# Nanobody mutations against a mycobacterial DUF732 protein

A lysine stood out on the target, a DUF732 domain-containing protein from an unclassified Mycobacterium: it formed salt bridges with a cluster of aspartates in the starting nanobody's CDR2. Nearby, CDR3 lay across hydrophobic and polar parts of a largely helical surface. All structures and binding effects here were computed, not measured.

Target: MFTNRFTKSIAATALAAGTLGLATIVGTGAAQAESVDDSFVTTLAQAGIPQIKPEFEIMAGHAVCQNLDEGTTNPDRVLASFVAKRVFATYEQNRAMIVASMTAYCPQYLPQLHS

Starting nanobody: EVQLVESGGGLVQPGGSLRLSCAASGRTFSSLNMAWYRQAPGKGRELVAGIDTDGDTYYADSVKGRFTISRDNAKNTLYLQMNSLRPEDTAVYYCAAGPGNPYPVLRVTRRNAAYWGQGTLVTVSS

Backbone model:
Amino acid sequence: MFTNRFTKSIAATALAAGTLGLATIVGTGAAQAESVDDSFVTTLAQAGIPQIKPEFEIMAGHAVCQNLDEGTTNPDRVLASFVAKRVFATYEQNRAMIVASMTAYCPQYLPQLHS
Amino acid sequence: EVQLVESGGGLVQPGGSLRLSCAASGRTFSSLNMAWYRQAPGKGRELVAGIDTDGDTYYADSVKGRFTISRDNAKNTLYLQMNSLRPEDTAVYYCAAGPGNPYPVLRVTRRNAAYWGQGTLVTVSS
């Protein structure tokens, strides 16, 4: 009766909570993080940016945001630095890197890009 | 892999000068963006100065005009010349290295530094 429902509830809850909780929290979070990173890498490829190992591209995208978070620069200055150093061959490629990075990892800075 | 070792810290009076060094060993020092960070007791690490692979520099407002960052790629060494030292400059100073090529324009930050030294203590006190 209650013991059977409690036992079934514990087993079902433990299996469901363990599986659902782990799958929901870890799987959902991991899948979402991978999806953001995959979208970022795809956007860079579509913009014609020379491809390197994805982990270095993702690291660089985070580094754009981390540079902005330090409070010592802004998106226009970061873009100007990329253009001046000719990090990529075209203005559009350099801009695409900055926009994609902010879109993926720090969209709050997008309104500060006027270039 | 890169190992970073700071030296040159010590006790100095206000208005004095010190020169910090950061010796790098291992791979290609010339391909690494470098920075000095400092940590005062009870506070987080904060930027002091940075230098990229092209030699372009940047400084925290609190040290601009008093500190000079430089690098010697032939000696695999990063420097920080500290002049007009103040008591508020008292901290452990850390050498940091972050991503180099292909994106040398990106600055070393607390979150993206791949390598850190052990730190050298600078005390500015009468």

Numbering is sequential along each chain rather than by an antibody scheme.

## Trial 1: p.Arg107Leu and p.Arg110Ser

This pair gave a far poorer predicted binder than the start. In CDR3, Arg107 had hydrogen-bonded to target Asn67 and Thr72, while Arg110 had formed a salt bridge with target Glu70. The variant could not be placed reliably, leaving its contacts unknown.

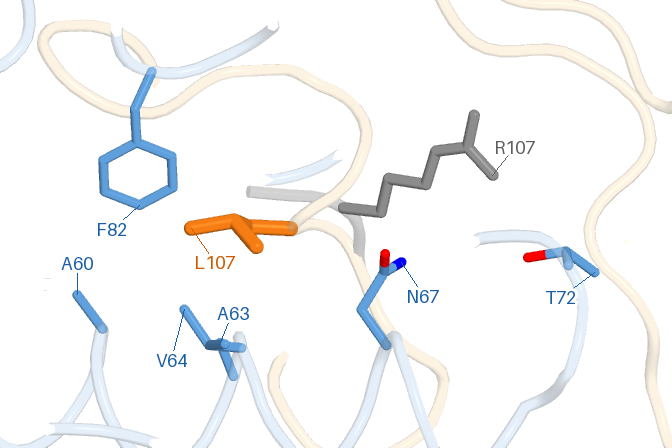
Position 107 in p.Arg107Leu, with the old side chain gray, the new one orange and target residues, including Asn67 and Thr72, blue. In every panel, a dashed line is a polar contact in that particular model; the text counts only contacts that most of the models share.

## Trial 2: p.Pro104Met and p.Arg107Leu

Predicted affinity was much lower than at the start. Binder Pro104 had made no consistent contact, though proline can constrain a loop. Again no dependable binding mode emerged, casting suspicion on the shared leucine without isolating it.

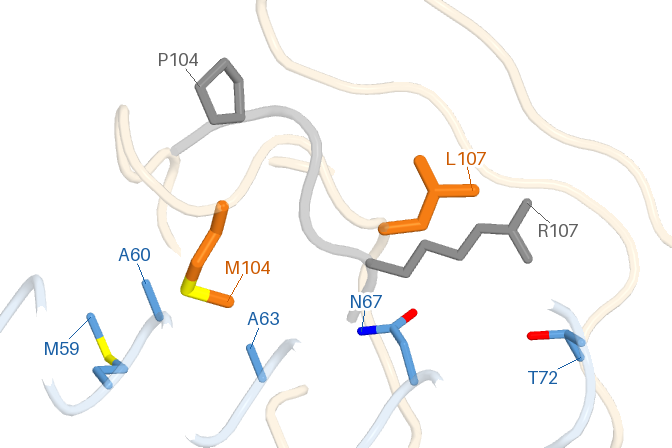
Mutations p.Pro104Met and p.Arg107Leu with target Met59, Ala60, Asn67 and Thr72.

## Trial 3: p.Arg107Phe and p.Arg110Tyr

Together these were predicted to strengthen binding, and the variant became the current lead. Phe107 kept the backbone hydrogen bond to target Asn67, while Tyr110 replaced the salt bridge to target Glu70 with a backbone hydrogen bond. The nanobody shifted, bringing its Tyr58, Tyr103 and Pro104 against target Thr72, Phe82 and Ser81, respectively. Losses included the salt bridge from binder Asp52 to target Lys85. Neither mutation could be credited alone.

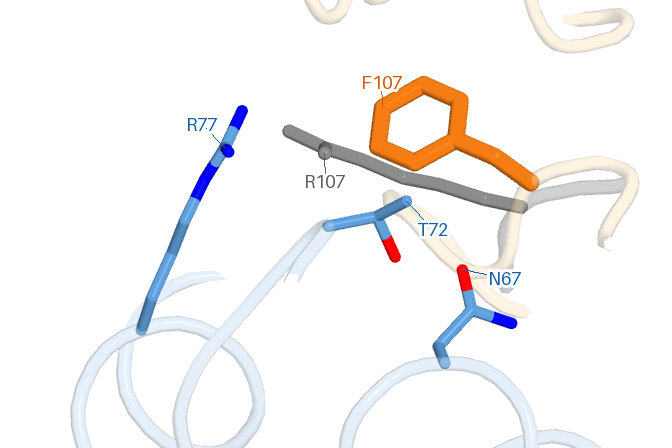
Mutation p.Arg107Phe beside target Asn67, Thr72 and Arg77.

## Trial 4: p.Asp54Ala

This mutation was predicted to weaken binding relative to the current lead. Asp54 in CDR2 had formed a salt bridge with target Lys85. Alanine scarcely reached the lysine, apparently offering nothing in exchange.

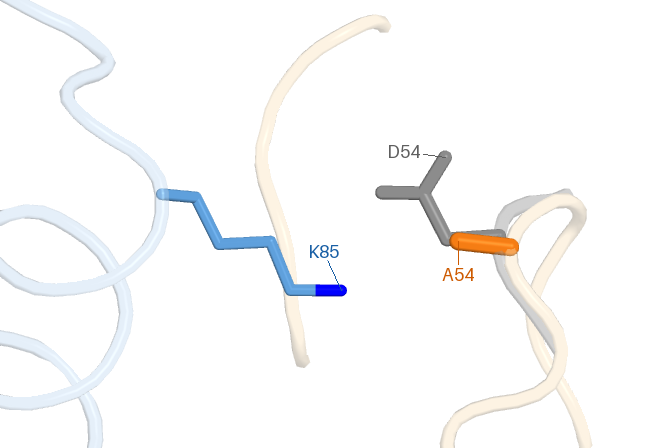
Mutation p.Asp54Ala opposite target Lys85.

## Trial 5: p.Pro102Leu and p.Tyr103Phe

The variant was a poorer predicted binder. Binder position 102 only grazed target Val87, before and after. Phe103 retained packing against target Ala60, Phe82 and Val87 but lost Phe88, a possible cost that could have come from either mutation.

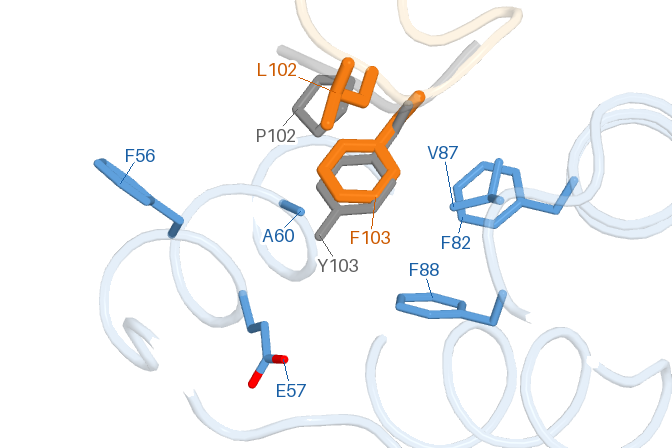
Mutations p.Pro102Leu and p.Tyr103Phe with target Ala60, Phe82, Val87 and Phe88.

## Trial 6: p.Phe107Tyr

Adding this hydroxyl was predicted to be severely damaging. Tyr107 kept the backbone hydrogen bond to target Asn67, packed against it, and gained hydrogen bonds to its backbone and to target Thr72. These contacts did not explain the decline.

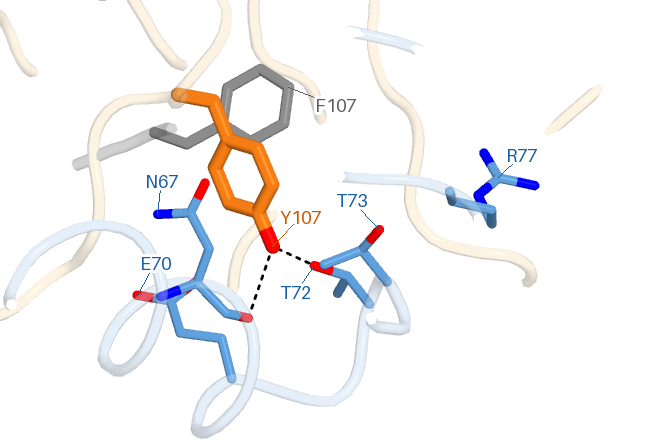
Mutation p.Phe107Tyr among target Asn67, Thr72 and Arg77.

## Trial 7: p.Tyr58Asn and p.Tyr103Leu

Predicted affinity fell far below that of the current lead. In CDR2, Asn58 traded packing against target Thr72 for a hydrogen bond. Leu103 held target Ala60 but lost Phe82, Val87 and Phe88, suggesting that this patch suited an aromatic ring, although the mutations' effects were inseparable.

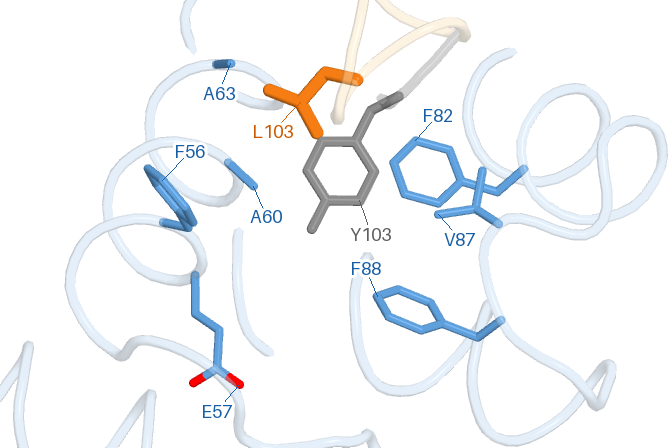
Mutation p.Tyr103Leu with target Ala60, Phe82, Val87 and Phe88.

## Trial 8: p.Phe107Gly and p.Arg111Lys

These mutations were predicted to weaken binding sharply. Gly107 preserved the backbone hydrogen bond to target Asn67, and Lys111 packed against target Gln66, which arginine had only brushed. However, the nanobody moved and lost the packing gained in trial 3, perhaps because glycine loosened CDR3.

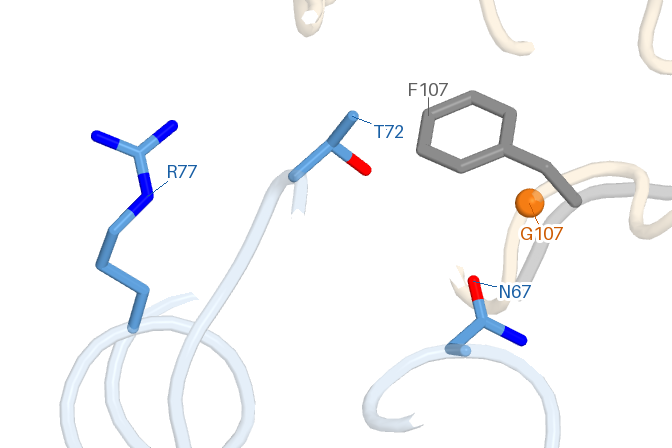
Mutation p.Phe107Gly near target Asn67, Thr72 and Arg77.

## Trial 9: p.Asp54Trp

Tryptophan gave a better predicted binder and joined the current lead. It replaced the salt bridge to target Lys85 with packing, plausibly because a broad ring can lie along lysine's long side chain. Taken with the alanine result, this suggested that engaging Lys85 mattered more here than carrying a charge.

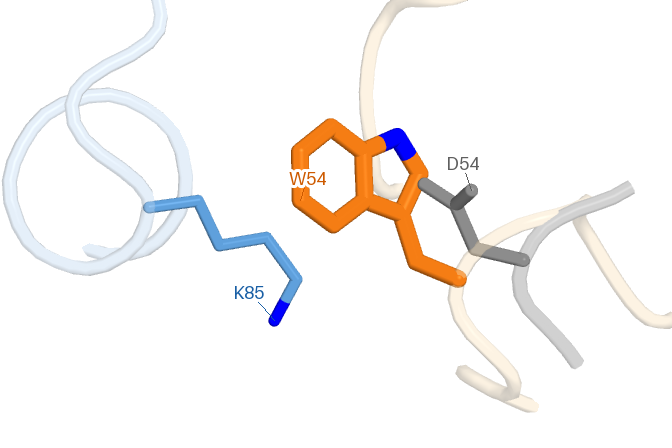
Mutation p.Asp54Trp beside target Lys85.

## Trial 10: p.Tyr103Phe

Alone, this mutation was predicted to be tolerated, with little change, and the current lead kept tyrosine. Both rings packed against target Ala60, Phe82, Val87 and Phe88, so the hydroxyl seemed dispensable. That pointed toward p.Pro102Leu as the liability in trial 5, though the background differed.

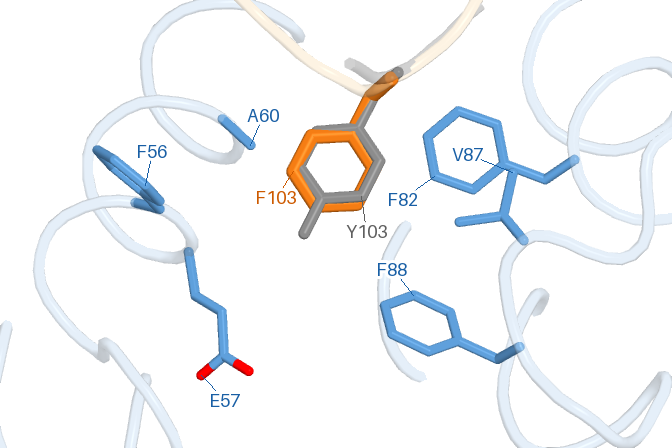
Mutation p.Tyr103Phe among target Ala60, Phe82, Val87 and Phe88.

## Trial 11: p.Thr109Gln

A much poorer predicted binder resulted. Thr109 in CDR3 had nestled against target Gln66, Asn67 and Glu70. Glutamine may have been too long for that space, but the variant's placement was too uncertain to tell.

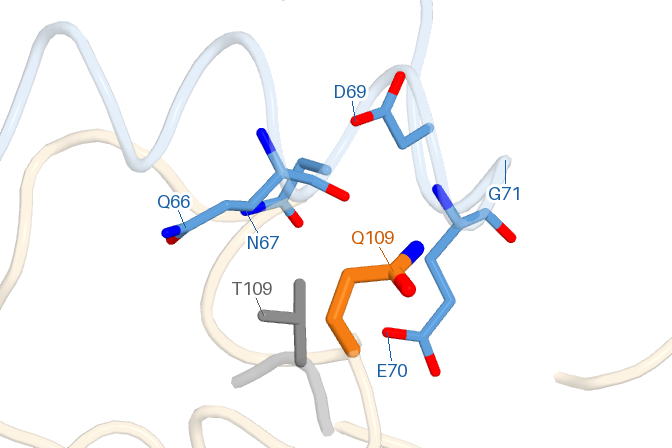
Mutation p.Thr109Gln overlaid on the earlier pose, with target Gln66, Asn67 and Glu70.

## Trial 12: p.Asn112Gln

Lengthening this CDR3 amide was predicted to be highly damaging. The hydrogen bond from Asn112 to target Gln66 gave way to packing against Ala63 and Gln66, and binder Phe107 lost its packing with target Arg77. The extra methylene probably spoiled the bonding geometry.

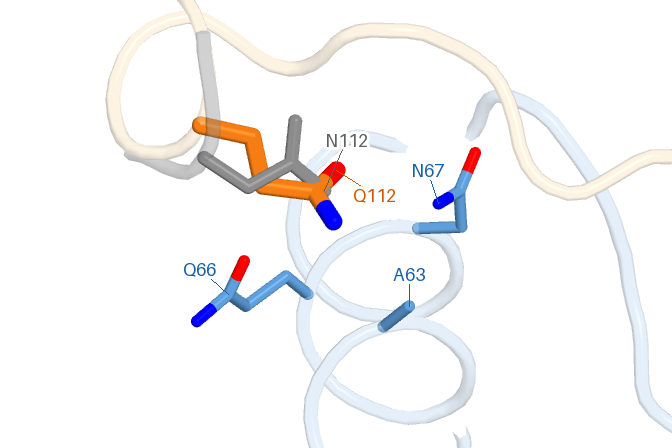
Mutation p.Asn112Gln near target Ala63, Gln66 and Asn67.

## Trial 13: p.Asp56Val

With valine, predicted affinity was far lower. Binder Asp56 had supplied the remaining CDR2 salt bridge to target Lys85. The variant had no reliable modelled orientation, consistent with that charge pair serving as an anchor.

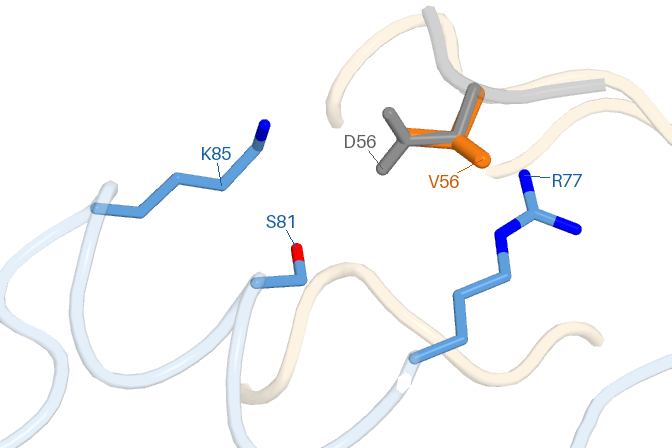
Mutation p.Asp56Val overlaid on the earlier pose, with target Arg77, Ser81 and Lys85.

## Trial 14: p.Phe107Leu

Leucine by itself was predicted to weaken binding greatly. In the current lead, Phe107 rested against target Thr72 and Arg77, besides its backbone bond to Asn67. No trustworthy complex emerged with leucine, suggesting that hydrophobicity alone could not replace the flat ring.

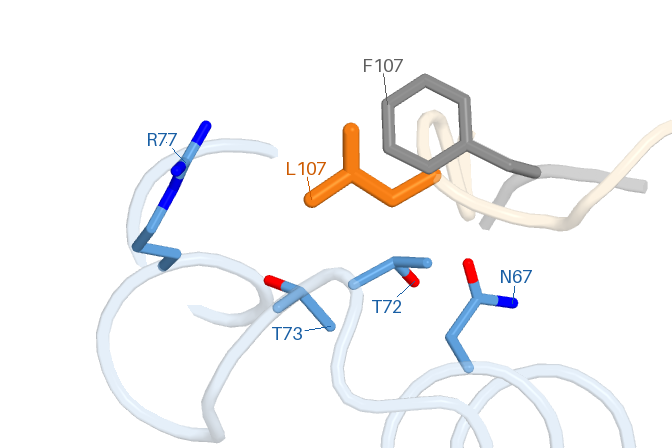
Mutation p.Phe107Leu with target Asn67, Thr72 and Arg77.

## Trial 15: p.Tyr58Thr and p.Arg111Lys

This combination was predicted to be advantageous, and both mutations entered the current lead. Thr58 maintained packing against target Thr72 and added a hydrogen bond to its backbone. Lys111 gave up arginine's salt bridge to target Asp69 and only skimmed Gln66, while binder framework Tyr37 gained packing against target Glu70. The new hydrogen bond may have helped, but neither mutation was tested alone.

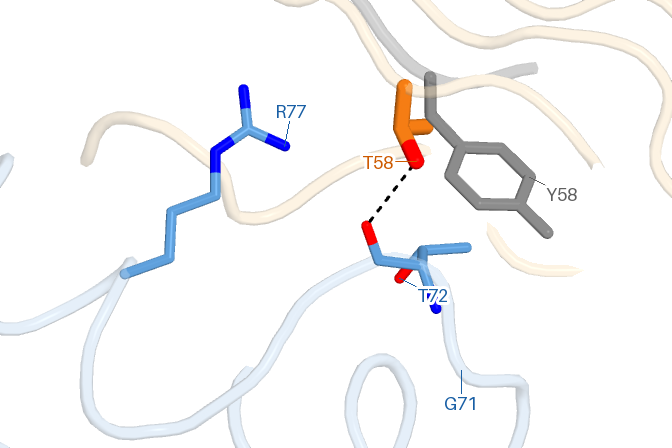
Mutation p.Tyr58Thr beside target Gly71, Thr72 and Arg77.

## Trial 16: p.Pro104Leu and p.Phe107Leu

The pair made a far poorer predicted binder. Pro104 had by now settled against target Ser81, Phe82, Lys85 and Val87, and Phe107 against Thr72 and Arg77. The variant's contacts could not be assigned reliably. Because p.Phe107Leu had fared badly alone, the effect of replacing proline remained unclear.

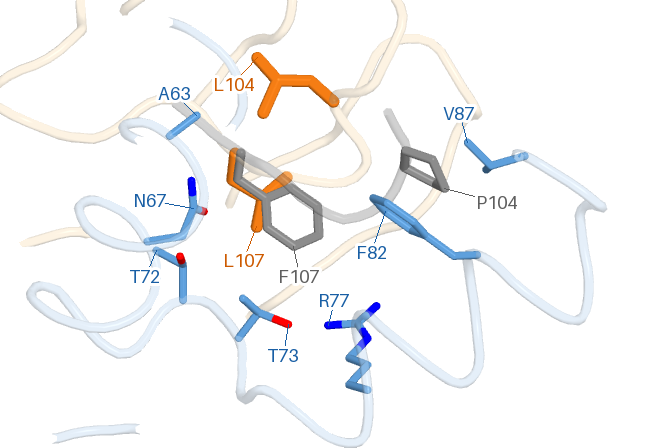
Mutations p.Pro104Leu and p.Phe107Leu overlaid on the earlier pose, with target Asn67, Arg77, Phe82 and Val87.

## The resulting design

The best design came from trial 15 and was a far better predicted binder than the start, with a confidently modelled interface. It carried p.Asp54Trp, p.Tyr58Thr, p.Arg107Phe, p.Arg110Tyr and p.Arg111Lys.

Final nanobody: EVQLVESGGGLVQPGGSLRLSCAASGRTFSSLNMAWYRQAPGKGRELVAGIDTWGDTTYADSVKGRFTISRDNAKNTLYLQMNSLRPEDTAVYYCAAGPGNPYPVLFVTYKNAAYWGQGTLVTVSS

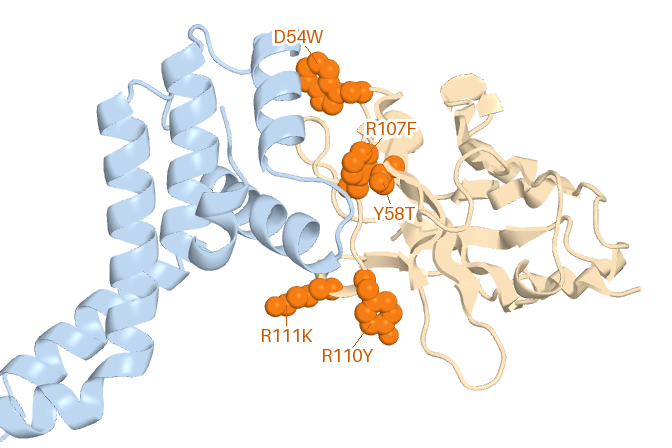
The whole final complex, with the target pale blue, the binder pale orange and side chains differing from the start as orange spheres.

## What the predictions favored

CDR3 carried most of the interface. The predictions favored an aromatic ring, tyrosine or phenylalanine, at binder position 103 against target Ala60, Phe82, Val87 and Phe88, with binder Pro104 and the unvaried Val105 and Leu106 extending the packing. Phenylalanine fared best at 107, alongside Tyr110. Near target Gln66, the short polar side chains of binder Thr109 and Asn112 were preferred.

In CDR2, the favored arrangement met target Lys85 with a negative charge at binder position 56 and a large ring at 54. Threonine at 58, introduced with Lys111, suited target Thr72.

The predictions argued against leucine or tyrosine at binder position 107, glutamine at 109 or 112, alanine at 54 and valine at 56. Leucine at 102 or 103 and glycine at 107 were also suspect, though tested only in pairs.